The site on the phosphocarrier protein HPr from Entomospira poses a problem of mixed chemistry. Aromatic side chains lie among acidic and basic ones on a surface made largely of β-strands, so a binder has to cover nonpolar patches without stranding the charges beside them. The binder here is a nanobody, and both chains are numbered sequentially, with no antibody numbering scheme. All structures and effects on binding are computed by a prediction model, not measured.

Target sequence: MISKTITITSPIGLHSRLAAGFVEQAKRFHSEIKMQRGEIFCNAKEFLKVLKLSVTQDSQVTLWVEGDDEEDALAQLSHYLETLTDQEIPMLDDDEAALLLQNAKKS

Starting nanobody: QVQLQESGGGLVQPGGSLRLSCAASGFVSSISSMRWYRQAPGEEREFVAFIFRKRGGTNYADSVKGRFTISRDNGKNTLYLQMNSLKPEDTAVYFCVAEDRRGDDSWGQGTQVTVSS

In the starting model, binder R35 and F50 rest on target F41, while binder F52 and N59 lie against target W64. Binder R55, E99 and D104 form salt bridges with target D68, K34 and K49, respectively. This design serves as the current lead until a variant improves on it.

## Round 1: F50R+N59D

F50R+N59D places charges at the CDR2 positions that touch target F41 and W64, respectively. The variant is expected to be a weaker binder and is set aside. The model cannot place it reliably on the target. Charged groups may be poor partners for these aromatic rings, though the two mutations cannot be judged separately.

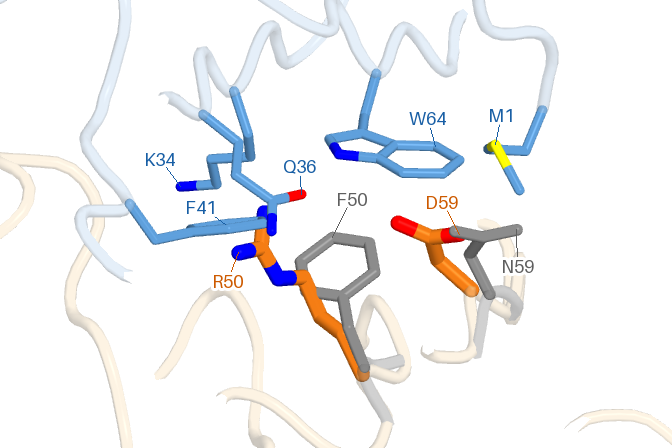
F50R+N59D is overlaid on the earlier pose near target K34, F41 and W64, with old side chains in gray, new ones in orange and target residues in blue. These views use one predicted model apiece and draw its polar contacts as dashes; the text follows the consensus of the predictions, so the two can differ.

## Round 2: F50V+N59Q

F50V+N59Q changes the same neighbors of target F41 and W64 without adding charge, shrinking the first and lengthening the second. It comes out behind in the prediction, and the starting design remains the current lead. No dependable binding geometry emerges. Valine may be too short to replace the phenyl ring, although the glutamine could also contribute.

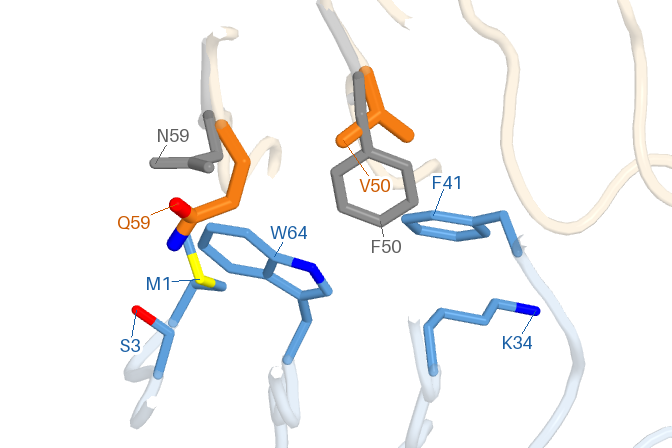
F50V+N59Q is overlaid on the earlier pose beside target M1, F41 and W64.

## Round 3: S33Q

S33Q lengthens a CDR1 serine that only grazes target K34. The mutation is predicted to be deleterious and is not kept. The position of the binder becomes uncertain, and the contacts do not reveal why glutamine fits poorly in this design.

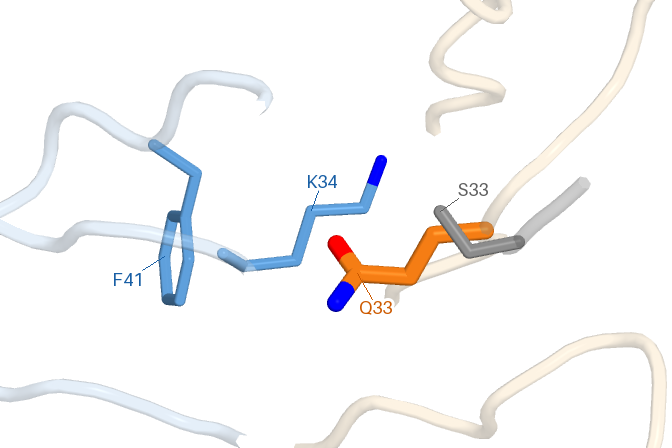
S33Q is shown with target K34 and F41.

## Round 4: R102S

R102S removes a CDR3 arginine in marginal contact with target E46 and K49. The change is predicted to be neutral, so the current lead stands. The serine still brushes target E46, and the arginine's charge appears to add little at this edge of the site.

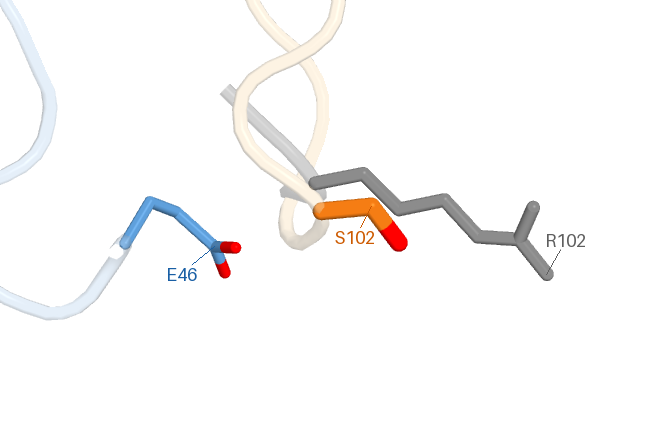
R102S is shown beside target E46.

## Round 5: V28T+R35S

V28T+R35S alters two CDR1 residues: V28 has no persistent target contact, and R35 lies against target F41. The pair is favored by the calculation and becomes the current lead.

Neither new residue holds a contact of its own. Elsewhere, binder R55 gains a salt bridge to target E70, and binder E99 gains one to target K49 while settling against target N43. Binder Y37 and F47 lose their hydrogen bonds to target E39, and binder D104 loses its bridge to target K49. The benefit may come from this redistribution, but it cannot be assigned to either mutation.

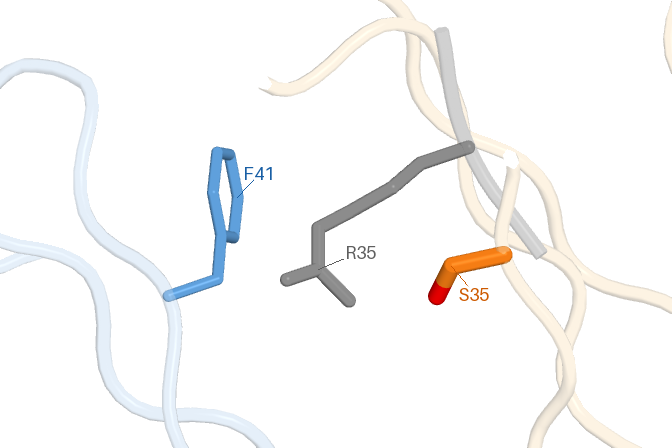
R35S is shown next to target F41.

## Round 6: S33Q

S33Q is now made in the V28T+R35S background, where the serine hydrogen-bonds to target K34. This variant is expected to be a stronger binder and is carried forward.

The glutamine keeps that bond and also packs against target K34 and N43. Binder K54 gains a backbone hydrogen bond with target E32, while binder E99 loses its bridge to target K34 and sits near the like-charged target E46. The longer neutral side chain probably fills the space better. The contrast with round 3 shows that the rest of the binder can reverse a mutation's effect.

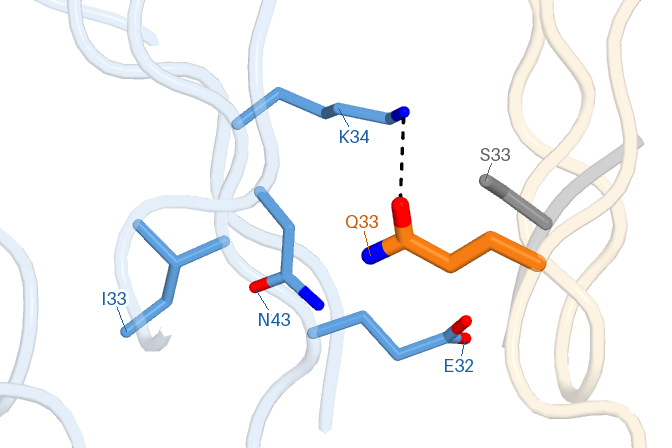
S33Q is shown among target E32, K34 and N43.

## Round 7: F50D+D105E

In the current lead, binder F50 touches target K34 and F41, and binder D105 in CDR3 forms a salt bridge with target K49. F50D+D105E is strongly disfavored by the calculation and is dropped. No reliable complex is modelled. Since D105E preserves the charge, putting a carboxylate in place of a packed ring is the likelier cause, though it is not tested alone.

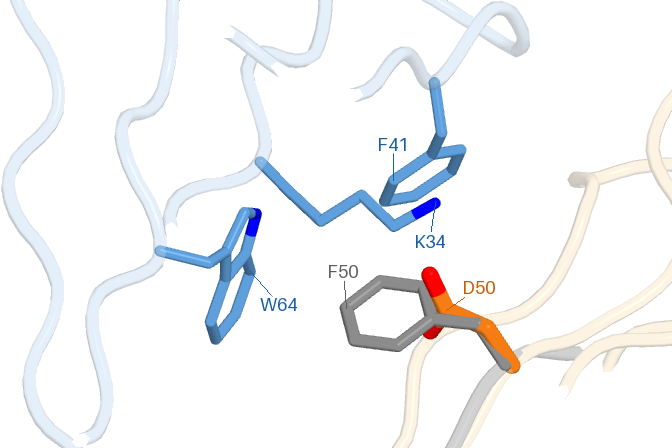
F50D is shown with target K34, F41 and W64.

## Round 8: G57W+N59L

G57W+N59L adds nonpolar bulk to CDR2, where G57 makes a backbone hydrogen bond with target E66 and N59 touches target F41 and W64. The variant comes out far behind in the prediction and is not retained. Its placement is unresolved. Tryptophan may not fit where glycine lets the loop approach so closely, but the leucine's share is unknown.

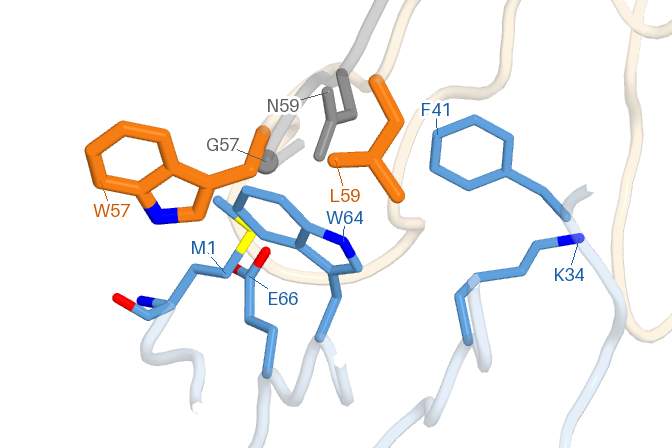
G57W+N59L is shown near target F41, W64 and E66.

## Round 9: R55G+G56A

R55G+G56A changes two CDR2 residues that make backbone hydrogen bonds with target E66. Binder R55 also lies along target E66 and G67 and pairs with target D68. The variant is markedly inferior by the score, leaving the current lead in place.

Both new residues merely skim target E66, and the hydrogen bonds and salt bridge are gone. Binder S32 and Q33 pick up contacts with target E32, while binder K54 loses its bond there and binder E99 leaves target N43. The pair probably releases the loop's hold on this acidic patch.

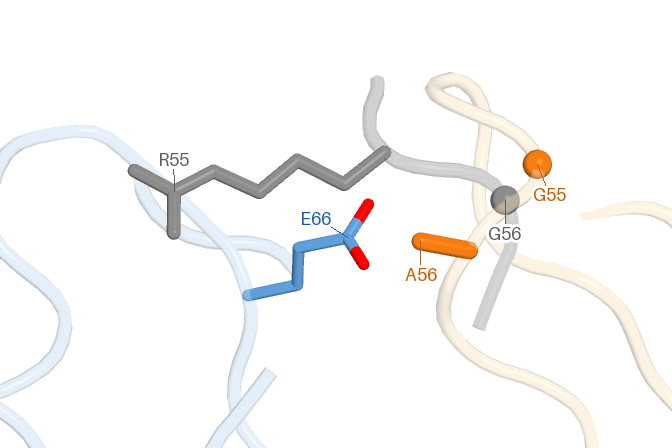
R55G+G56A is shown beside target E66, with the old binder overlaid on the new pose.

## Round 10: F50I+N59T

F50I+N59T introduces β-branched side chains where F50 meets target K34 and F41, and N59 meets target F41 and W64. It is expected to be a much weaker binder and is set aside. The model finds no convincing arrangement. Isoleucine is nonpolar but lacks a flat ring, so shape may matter at position 50, with the caveat that position 59 changes too.

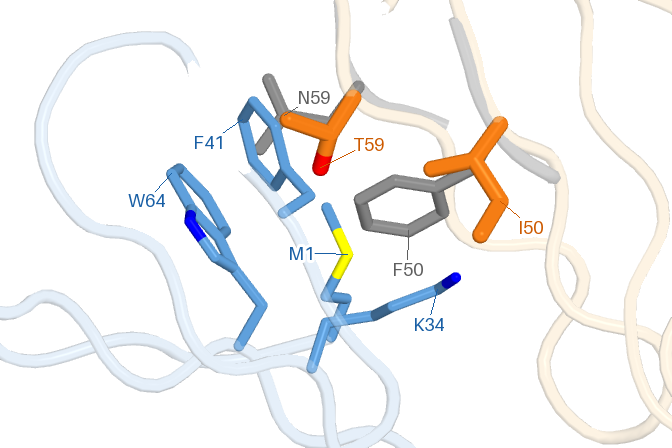
F50I+N59T is overlaid on the earlier pose near target K34, F41 and W64.

## Round 11: Q33K

Q33K puts a positive charge on the CDR1 residue that hydrogen-bonds to target K34 and rests against it and target N43. The mutation is predicted to be strongly deleterious, and the glutamine stays. The complex is no longer well defined. Repulsion from target K34 is a plausible cause, since lysine cannot accept a hydrogen bond from it as serine and glutamine can.

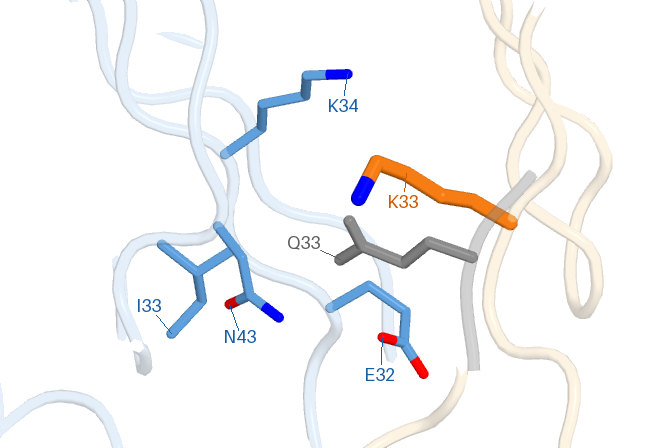
Q33K is shown among target E32, K34 and N43.

## Round 12: T58I+N59V

T58I+N59V makes two CDR2 positions more hydrophobic: T58 lightly touches target M1, and N59 contacts target F41 and W64. The variant is about level with the current lead by the score and is not adopted. The isoleucine remains peripheral, while the valine keeps both aromatic contacts and adds target M1. Asparagine thus appears replaceable, which points toward position 50 as the main problem in round 10.

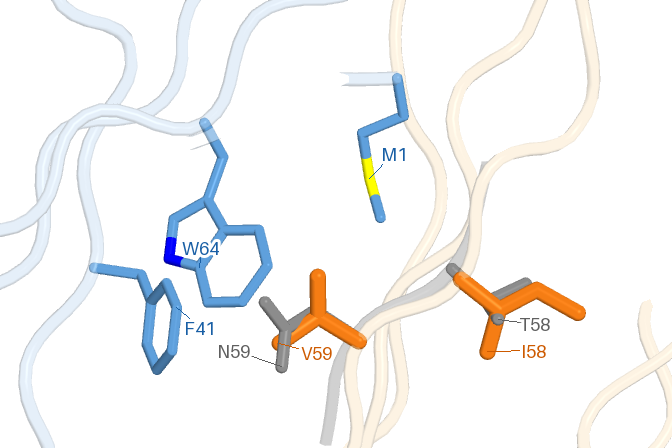
T58I+N59V is shown with target M1, F41 and W64.

## Round 13: G57R

G57R adds a long basic side chain to the CDR2 glycine whose backbone bonds to target E66. The calculation strongly disfavors it, and the glycine is retained. No trustworthy geometry results, despite the opposite charge nearby. Together with round 8, this suggests that position 57 lacks room for a large side chain or needs a backbone conformation that suits glycine.

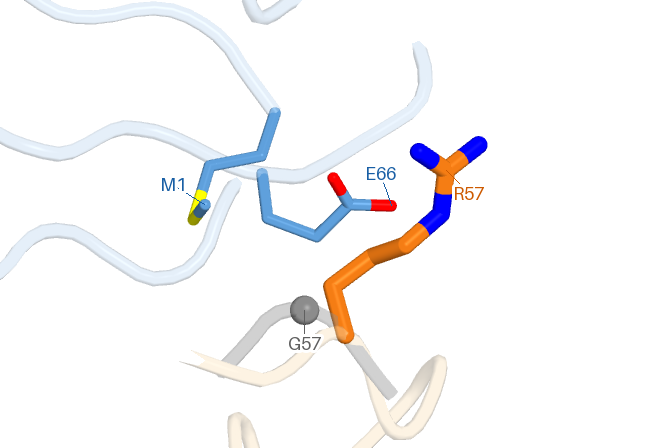
G57R is shown near target M1 and E66.

## Round 14: G56L+T58A

G56L+T58A enlarges the neighboring glycine, also backbone-bonded to target E66, and trims the threonine at the edge of target M1. This variant falls far behind in the prediction and is discarded. It cannot be positioned with confidence. Because T58 contributes little contact, distortion of the loop at position 56 is the more plausible explanation.

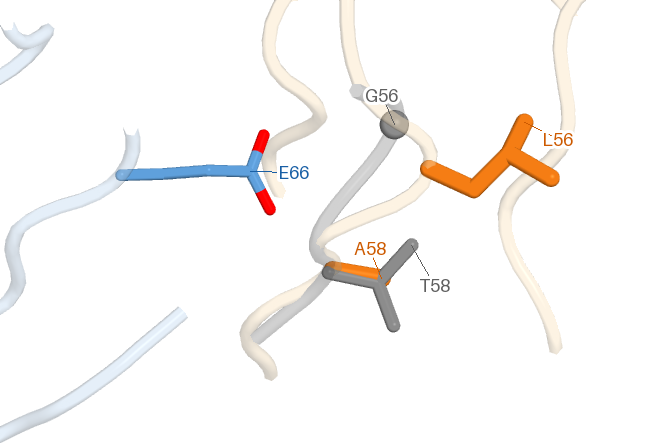
G56L+T58A is overlaid on the earlier pose beside target E66.

## Round 15: S32Q+N59D

S32Q+N59D lengthens a CDR1 serine that grazes target E32 and acidifies the CDR2 residue against target F41 and W64. The pair is much inferior by the score and is not kept. The binding mode is uncertain. As in round 1, a carboxylate may be costly to bury against the rings, though neither round isolates N59D.

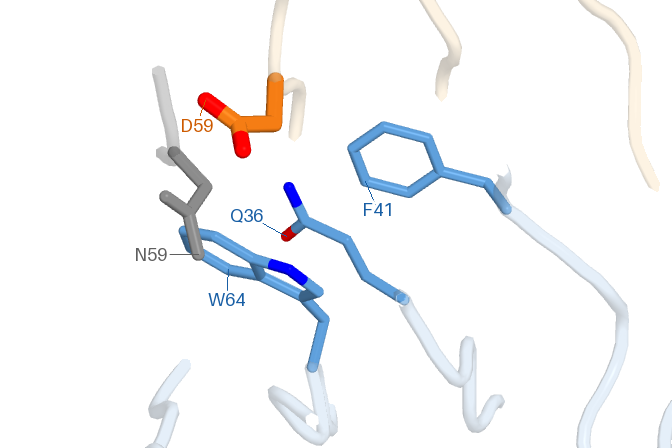
N59D is shown with target Q36, F41 and W64.

## Round 16: R53L+G56A

R53L+G56A replaces CDR2 residues that make backbone hydrogen bonds with target E32 and E66, respectively. A far weaker binder is expected, so the current lead is unchanged. The model settles on no clear orientation. Each variant that replaces G56 fares badly, suggesting that the turn needs glycine, but each also carries another mutation.

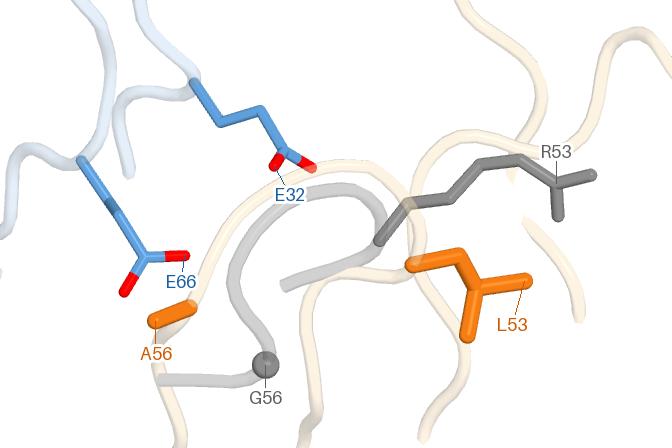
R53L+G56A is overlaid on the earlier pose near target E32 and E66.

## Round 17: S35R+R53A

S35R+R53A restores the original CDR1 arginine in place of a serine with no lasting contact, and shortens the CDR2 arginine that makes a backbone hydrogen bond with target E32. The variant comes out ahead in the prediction and becomes the current lead.

The binder shifts on the target. Its R35 again rests on target F41, while its A53 makes no regular contact. Binder Y37 and F47 recover their hydrogen bonds to target E39, and binder S32 takes over from Q33 in bonding to target K34. Binder F50 leaves target K34, and binder K54 loses its bond to target E32.

The renewed hold around target E39 and F41 may explain the gain, though neither mutation is isolated. Binder Q33 and R35 now coexist, so an unavoidable clash between them cannot account for round 3.

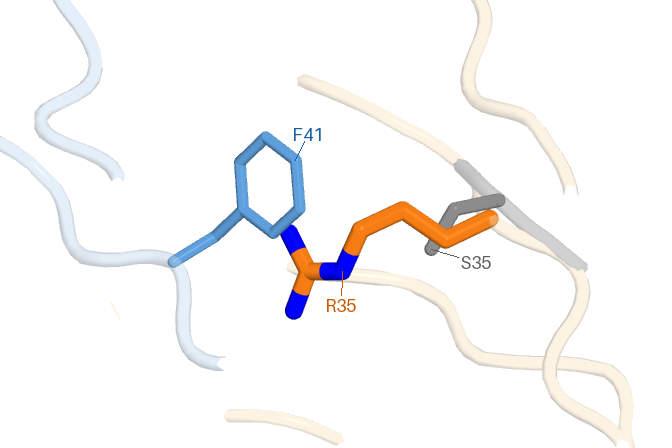
S35R is shown beside target F41, with the old binder overlaid on the new pose.

## Round 18: M34L

M34L changes a CDR1 residue with no sustained target contact. It is predicted to be beneficial and is kept. The leucine also stays clear of the target, so contacts do not explain the result. This position usually faces the nanobody core, and leucine might better support the loop around it.

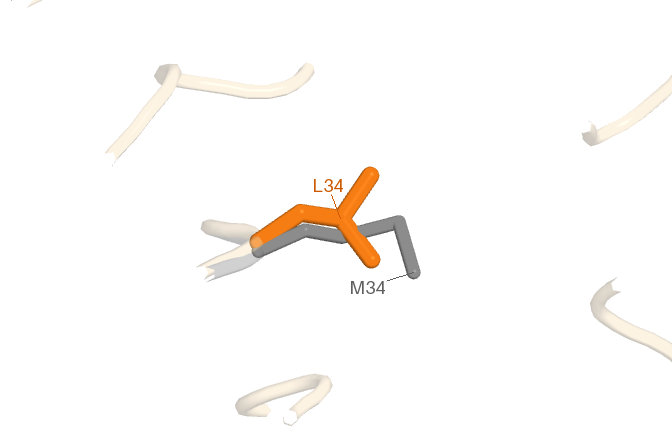
M34L is shown with no target residue close enough to be drawn.

## What the predictions favor

The best design overall carries V28T+S33Q+M34L+R53A. It has a confidently modelled interface and is expected to be a much stronger binder than the starting nanobody.

Final nanobody: QVQLQESGGGLVQPGGSLRLSCAASGFTSSISQLRWYRQAPGEEREFVAFIFAKRGGTNYADSVKGRFTISRDNGKNTLYLQMNSLKPEDTAVYFCVAEDRRGDDSWGQGTQVTVSS

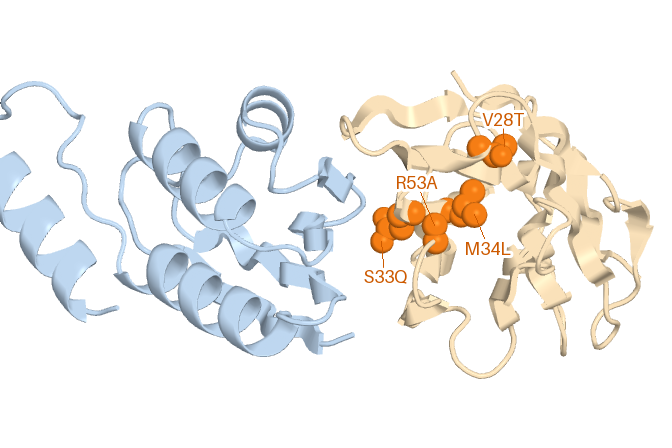
The final complex is shown with the target in pale blue, the binder in pale orange and the side chains that differ from the start as orange spheres.

The predictions favor aromatic cover for the target's nonpolar patch. Binder F50 lies on target M1, F41 and W64, and binder F52, which is never varied, spans target M1, E32, K34, W64 and E66. Binder position 59 adjoins target W64 and accepts asparagine or, alongside T58I, valine. Binder R35 adds contact with target F41, while framework Y37 and F47 hydrogen-bond to target E39.

The polar rim is best matched by binder R55 pairing with target D68, with glycines at binder positions 56 and 57 keeping the backbone close to target E66. Neutral, polar binder S32 and Q33 suit target K34, with leucine favored behind them at binder position 34. In CDR3, binder E99, R101 and D104 complement target K34, E32 and K49, respectively, although these positions are not tested by mutation.

The calculations argue against lysine at binder position 33 and bulk at 57. On the less direct evidence of paired mutations, they also disfavor replacing binder F50, R55 or G56, or placing aspartate at 59.